Biochemist: The target is a DNA-binding MarR family transcriptional regulator from Rhodobacterales: MSKDQARALQAAISTMVRIQKIMEPSLKTTHGTLKLAPPDIQTMRFISEHPGSMSNAVARFLGVVPTTMSSIVDRLVKRGFVSRVRPEENRRAVALHLTEAGADVFAKLAAEELESSERMLSFLNDAQREEFVACAIKIAEGLERLKDQAE

The starting binder is an 85-residue minibinder: SYMRYLYDEAKDLIEQLRRKAEEGGEEYADAADYAEDTLKYLFGDNDDDESLDRKLSFLASSPFAEFYYYALYDIIRDAQDALNA

Here is the predicted structure of the unmutated complex.
């Protein structure tokens, strides 16, 4: 692996982040309208993909301590997007679900994120899209393995 | 470091929001929680200066460093706006 390739990657990522910030949707987007914090959105994503998850599973996924996770969940419950359930058979467990309102909000957020990803891929042809997505997944999986080894 | 300067500025503004919340106004407490949860999600919960400096140095050398700078700018701007509302 050459240092020139690593520098080129760093420059490309820097440009993508900067341009996305400049072109960030106006206050009319779901993000701007609802003022959801980044961890709030990731919490809703995790619960959408894993309904009934325990608070500690979400905290582990986000990389936050339990007090921070409680704050995030409290905010989402107060806003009507998440519900807490304590099963009768294990009342110490707290299962998290999106409400109907939470699922609707997350669907809009997900659609906006998909549009952003589609715009990024629009600069590539079909073969390039396939290769780029495969490489990105490979890098993401490698980073997950690296995180697991450090634990 | 510049990232540490921004991080400390964000922490100071969060403390100012908490002080205003003690004088009344749930919106100040909500703004402080929003900002602090974002900060802890992105930068972790750091117990000492050395640990914090190592984390921030790591993030500042990352290909994604600009994302963290922009995130800190957003936290600072939103906290300042909430204080002036």
């Amino acid at each position: 692996m050459s240092k020139d390739q690593a520098r080129a990657l760093q420059a490309a990522i820097s440009t993508m982040v900067r341009i996305q910030k400049i072109m960030e949707p106006s206050l009319k987007t779901t993000h701007g309208t609802l003022k959801l914090a980044p961890p709030d959105i990731q919490t809703m994503r995790f619960i959408s993909e894993h309904p009934g998850s325990m608070s500690n599973a979400v905290a582990r996924f986000l990389g936050v301590v339990p007090t921070t996770m409680s704050s995030i969940v409290d905010r989402l419950v107060k806003r009507g997007f998440v519900s807490r359930v304590r099963p009768e058979e294990n009342r110490r467990a707290v299962a998290l679900h999106l409400t109907e309102a939470g699922a609707d909000v997350f669907a809009k957020l997900a659609a906006e994120e998909l549009e952003s990803s589609e715009r990024m891929l629009s600069f590539l042809n079909d073969a390039q899209r396939e290769e780029f997505v495969a490489c990105a997944i490979k890098i993401a999986e490698g980073l997950e393995r690296l995180k697991d080894q450090a634990e | 470091s510049y990232m540490r300067y921004l991080y400390d500025e964000a922490k100071d503004l969060i403390e100012q929001l908490r002080r205003k919340a003690e004088e009344g106004g749930e919106e100040y407490a909500d703004a402080a929680d929003y900002a602090e949860d974002t900060l802890k999600y992105l930068f972790g919960d750091n117990d000492d200066d050395e640990s914090l400096d190592r984390k921030l140095s790591f993030l500042a050398s990352s290909p994604f460093a600009e994302f963290y700078y922009y995130a800190l700018y957003d936290i600072i701007r939103d906290a300042q706006d909430a204080l002036n509302a």

Where do they meet?

Structural biologist: On the binder's helix 2, E26 and D30 pair with target K78, Y34 lies along K35, L36 and A37, D37 reaches R75, and Y41 nestles against P38, P39, L62 and V64. The binder's helix 4 and preceding loop cover the target helix from Q10 to K21. These structures are modeled, so every binding effect is a prediction, not a measurement.

Biochemist: What does E26->P + D37->S + D53->A + E66->F do to affinity?

Structural biologist: It is predicted to lower it sharply. P26 gives up the salt bridge to target K78 and may distort its helix. S37 hydrogen-bonds to target R75, but lacks aspartate's charge and its contacts with T68, S71 and I72.

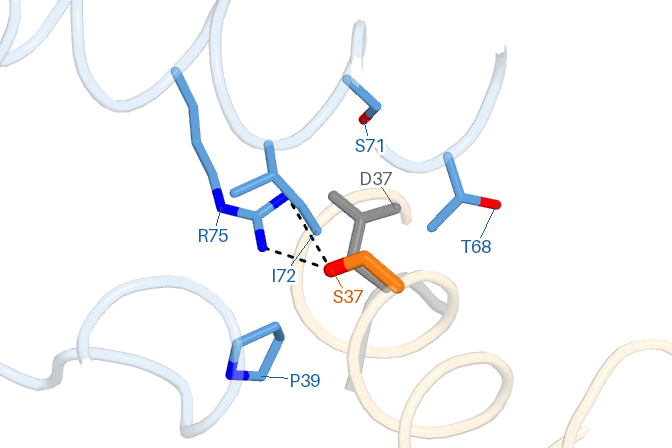
D37->S near target S71, I72 and R75, with the old side chain gray, the new one orange and target residues blue. These views use one predicted model apiece and draw its polar contacts as dashes; the text counts only contacts that most of the models share.

Biochemist: What is the expected outcome of E26->K + Y34->R + Y41->R + P63->D?

Structural biologist: Probably far weaker binding than the start, with no reliable placement on the target. Plausibly, K26 repels target K78, while R41 brings charge into a largely nonpolar patch.

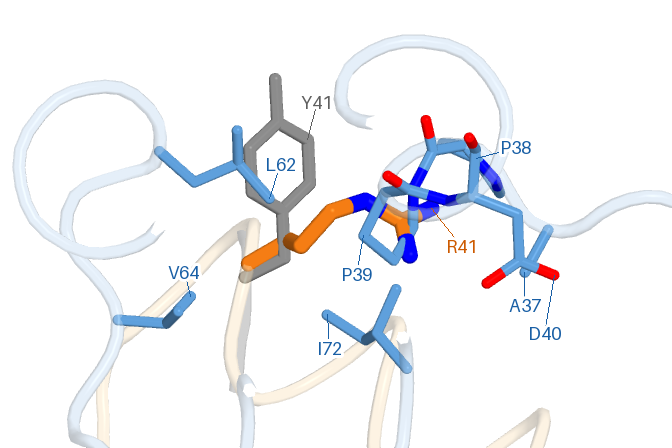
Y41->R, overlaid on the earlier design's pose, near target P38, P39, L62 and V64.

Biochemist: For E26->A + D37->E + Y41->F + E66->I, which way does binding move?

Structural biologist: Steeply downward in the prediction, and the docking is uncertain. A26 cannot form a salt bridge with target K78, but even the conservative edits at 37 and 41 remain suspects.

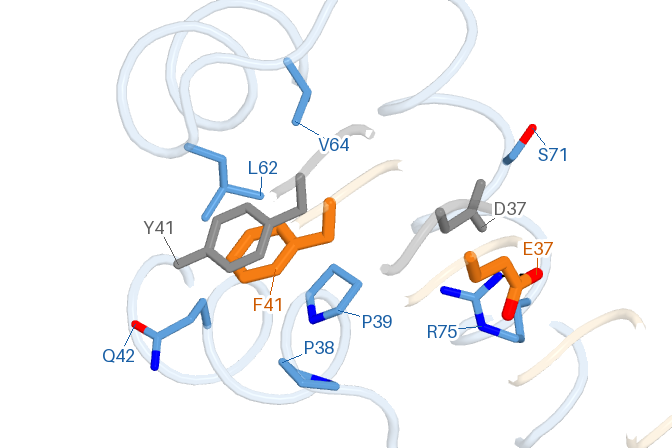
Y41->F and D37->E near target P38, P39, S71 and R75.

Biochemist: What does T38->I + D45->T + F64->M + D74->E do to affinity?

Structural biologist: It lowers predicted affinity. Binder residue 38 shifts from target P38 to A37, residue 64 shifts from I13 to V17, and Y34 trades L36 for R75. E74 still pairs with target K21, so altered packing seems the likelier cause.

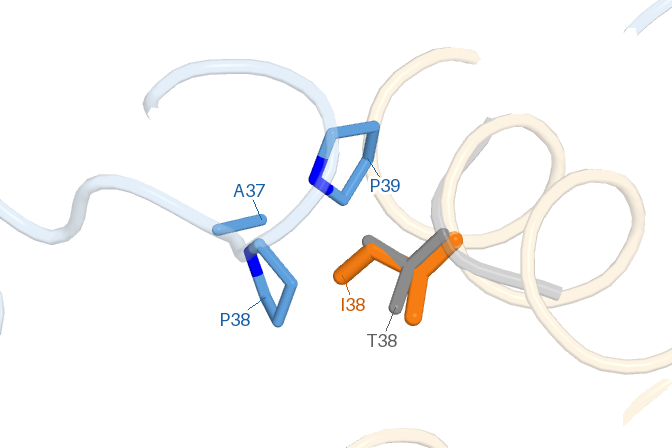
T38->I beside target A37, P38 and P39.

Biochemist: What should we expect from Y34->F + D45->Q?

Structural biologist: Probably improved binding, making this the running best. F34 keeps tyrosine's contacts with target K35, L36 and A37 and adds R75; shedding the hydroxyl may let the ring settle against that arginine. Q45, like aspartate, only grazes target V65, though removing the charge could contribute.

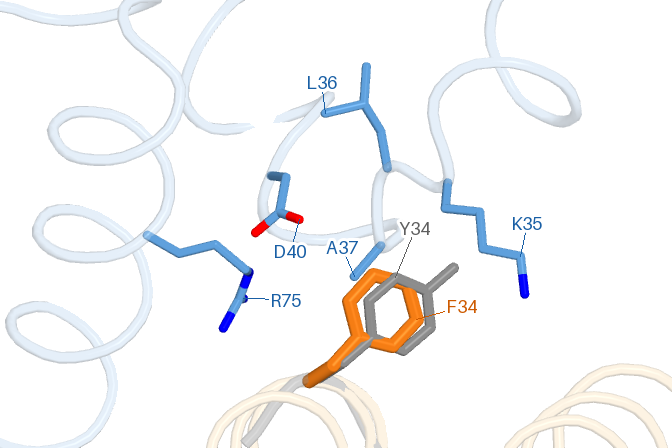
Y34->F among target K35, L36, A37 and R75.

Biochemist: Which direction for E26->Q + D30->T + S62->H + Y70->W?

Structural biologist: Far downward from the running best, as modeled. Both acids that paired with target K78 are gone. W70 keeps target K21 but leaves V17, and binder P63 lifts off Q10 and I13, so both halves of the interface suffer.

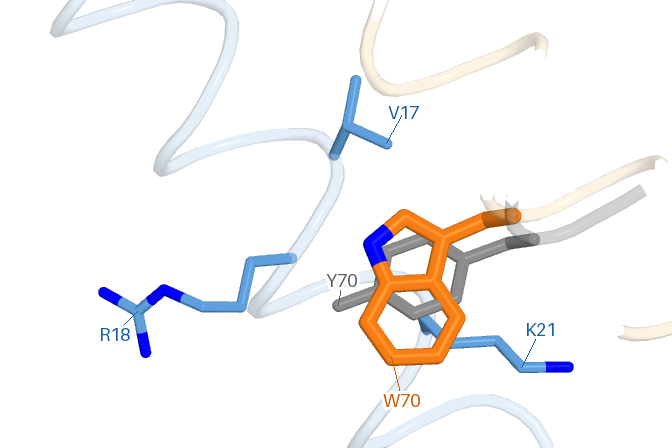
Y70->W near target V17, R18 and K21.

Biochemist: How does D37->N + P63->L + E66->A + R77->E affect affinity?

Structural biologist: Predicted affinity falls. N37 retains target S71 and I72 but loses T68 and the R75 salt bridge, while binder D30 switches from K78 to R75. A66 drops the hydrogen bond to target S14. L63 additionally reaches target L9 and E77 removes a like charge near K21, apparently without compensating.

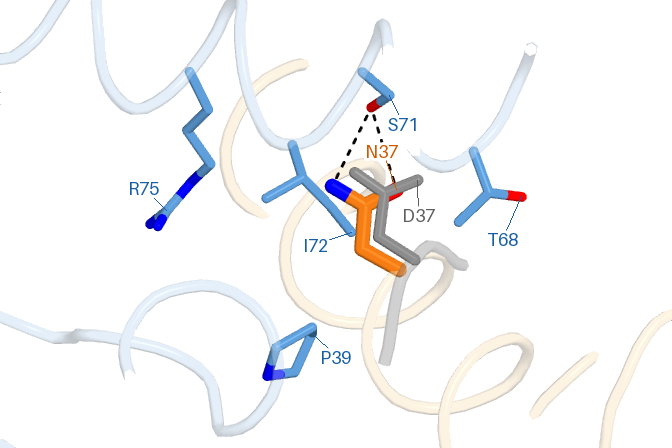
D37->N near target T68, S71, I72 and R75.

Biochemist: What is the expected result of R19->E + K40->H + N46->P + A71->G?

Structural biologist: Probably stronger binding, and these edits join the running best. Lysine 40 only brushed target T68, whereas the more rigid histidine hydrogen-bonds to it. That is the visible gain, but the other edits, which make no lasting target contact, could act through the binder's shape or charge.

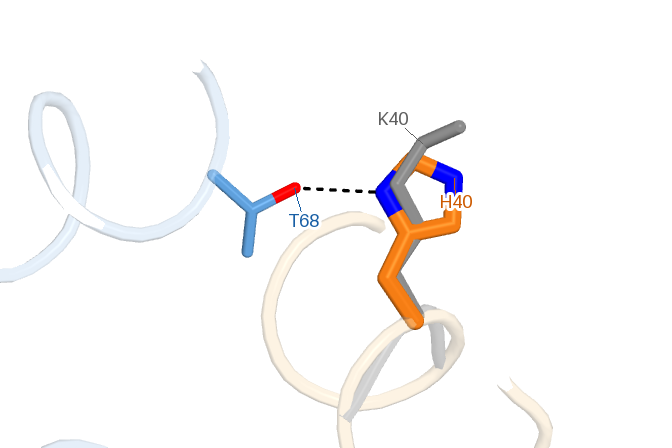
K40->H beside target T68.

Biochemist: Which way does binding go with E26->R + Y41->W + S61->E + S62->T?

Structural biologist: Downward, the prediction says. R26 replaces attraction to target K78 with a like charge. W41 keeps most of tyrosine's patch but loses target Q42, and binder T38 leaves target P38, perhaps displaced by the larger ring.

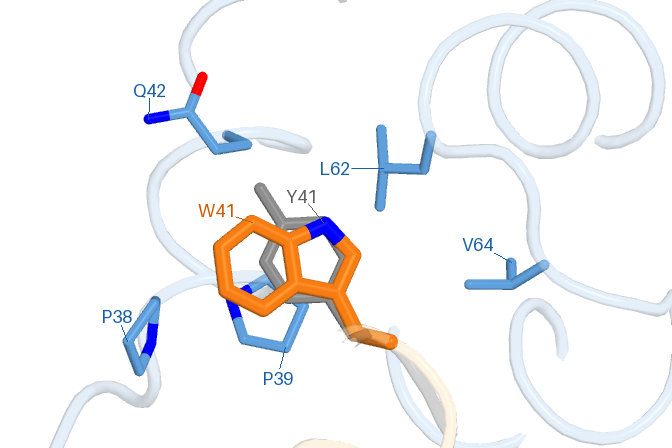
Y41->W among target P38, P39, Q42, L62 and V64.

Biochemist: What does D12->S + F67->Y do to affinity?

Structural biologist: Nothing meaningful; predicted affinity holds steady, and neither edit is kept. Binder position 12 is off the interface. F67 only skims target V17 in the running best, and tyrosine adds just a glancing touch on P38.

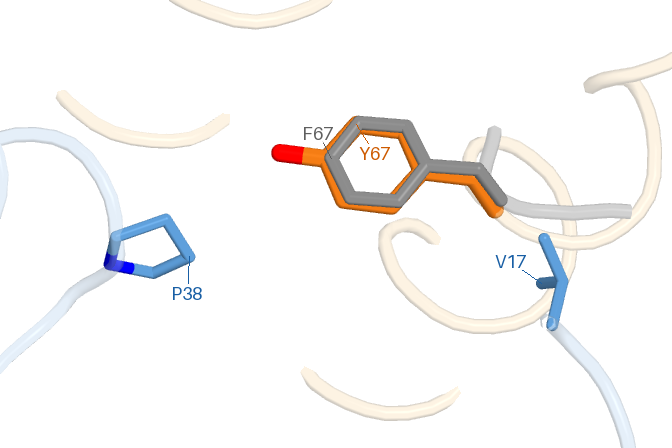
F67->Y near target V17 and P38.

Biochemist: What is the likely outcome of D33->A + D37->L + Y41->N + E66->P?

Structural biologist: Probably much diminished binding, with no dependable bound arrangement. L37 cannot bond with target S71 or R75, N41 offers little surface to the nonpolar patch, and proline may disturb the binder's helix 4. Any could be responsible.

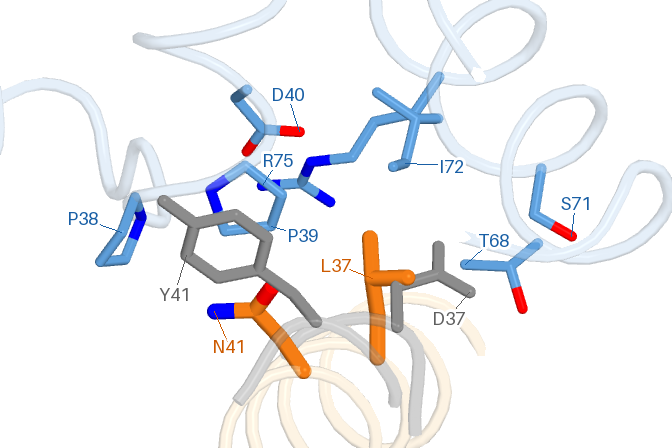
D37->L and Y41->N near target P38, P39, S71 and R75.

Biochemist: For Y41->E + D78->W, which direction?

Structural biologist: Sharply downward in the model, which cannot place the binder with confidence. Burying glutamate against the target's prolines, L62 and V64 is probably costly. W78 also removes the running best's salt bridge from binder D78 to target K35.

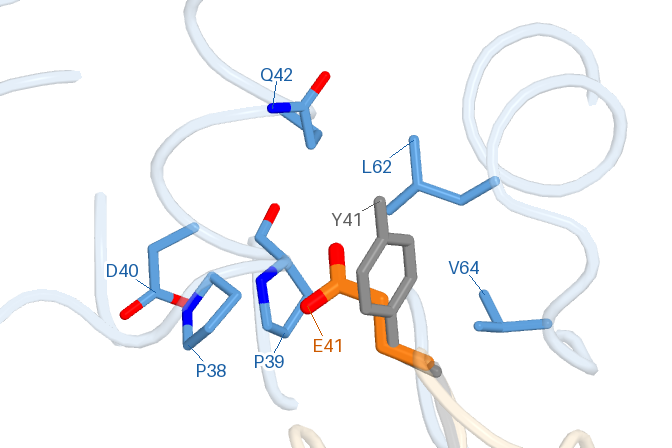
Y41->E, superimposed on the earlier design's pose, near target P38, P39, L62 and V64.

Biochemist: What happens to affinity with D30->E + E66->L?

Structural biologist: It is predicted to stay about level, so the running best stands. E30 preserves the salt bridge to target K78. L66 still rests against target V17 without bonding to S14, suggesting that hydrogen bond is dispensable.

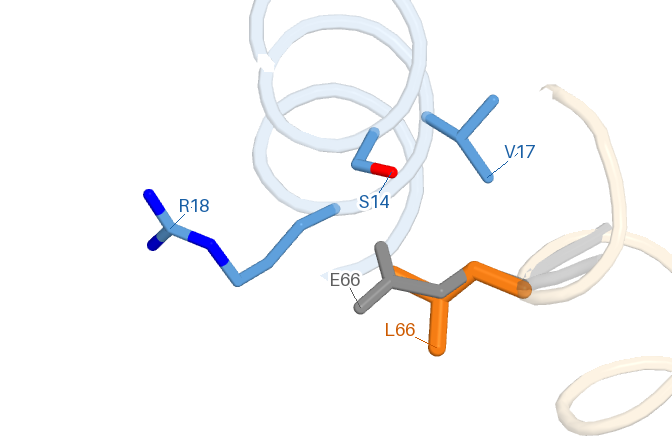
E66->L near target S14, V17 and R18.

Biochemist: What is expected of F34->W + Y70->Q?

Structural biologist: Probably weaker binding. W34 keeps target K35 and R75 but loses L36 and A37, as though too bulky to sit flush. Q70 holds target K21 without covering V17, and the nearby binder residues P63 and E66 lose I13 and S14, respectively.

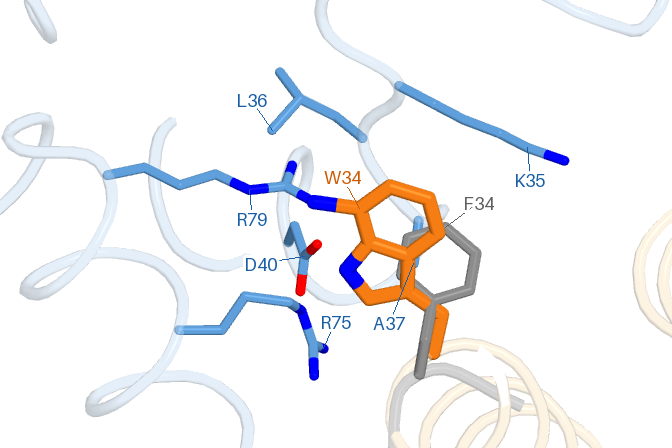
F34->W near target K35, L36, A37 and R75.

Biochemist: Where does D37->S + Y70->F + D74->A + D78->Q take binding?

Structural biologist: A long way down, as computed. These edits remove salt bridges to target R75, K21 and K35, and binder D30 also releases K78. F70 keeps target V17 and K21 and adds R18, so lost charge pairing is the likelier explanation.

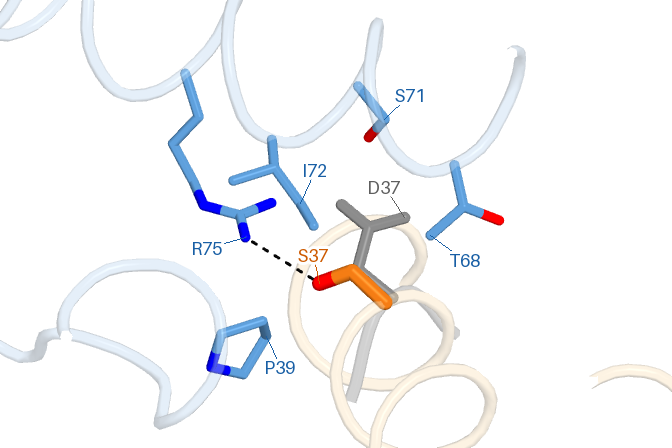
D37->S near target I72 and R75.

Biochemist: What does F34->N + F67->K + Y70->E + D74->S do to affinity?

Structural biologist: It greatly lowers predicted affinity. N34 retains only target R75, abandoning the K35 to A37 loop. E70 takes over the salt bridge to target K21 from position 74 but leaves V17. Charge pairing there apparently cannot make up for the missing rings.

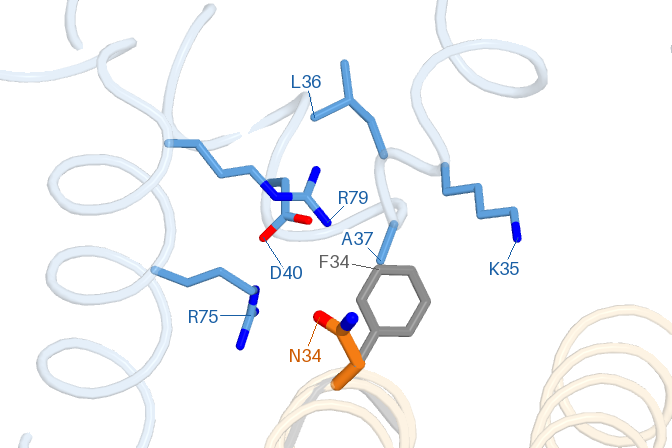
F34->N near target K35, L36, A37 and R75.

Biochemist: Which design comes out best overall?

Structural biologist: The one carrying R19->E + Y34->F + K40->H + D45->Q + N46->P + A71->G. It has a confidently modeled interface and is predicted to bind better than the start: SYMRYLYDEAKDLIEQLREKAEEGGEEYADAADFAEDTLHYLFGQPDDDESLDRKLSFLASSPFAEFYYYGLYDIIRDAQDALNA

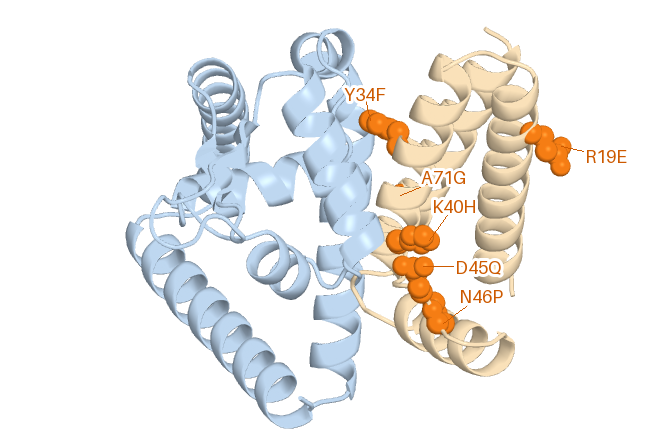
The final complex, with the target pale blue, the binder pale orange and side chains that differ from the start as orange spheres.

Biochemist: So what does this target want from a binder?

Structural biologist: The predictions favor well-fitted aromatic rings flanked by acids, though edits always came in groups, so single assignments are inferences. For the rings, they favor F34 along the target's K35 to A37 loop and R75, Y41 against P38, P39, L62 and V64, and Y70 spanning V17 and K21. For the acids, they favor D37 at target R75 and S71, positions 26 and 30 at K78, D74 at K21 and D78 at K35. Binder H40 adds a hydrogen bond to target T68, while P63 and F64 cover I13.

Leucine at binder position 66, tyrosine at 67 and glutamate at 30 appear tolerated. The predictions argue against neutralizing the interface acids, facing target K78 with a positive charge, or replacing the rings at 34, 41 and 70 with either polar side chains or bulkier tryptophan.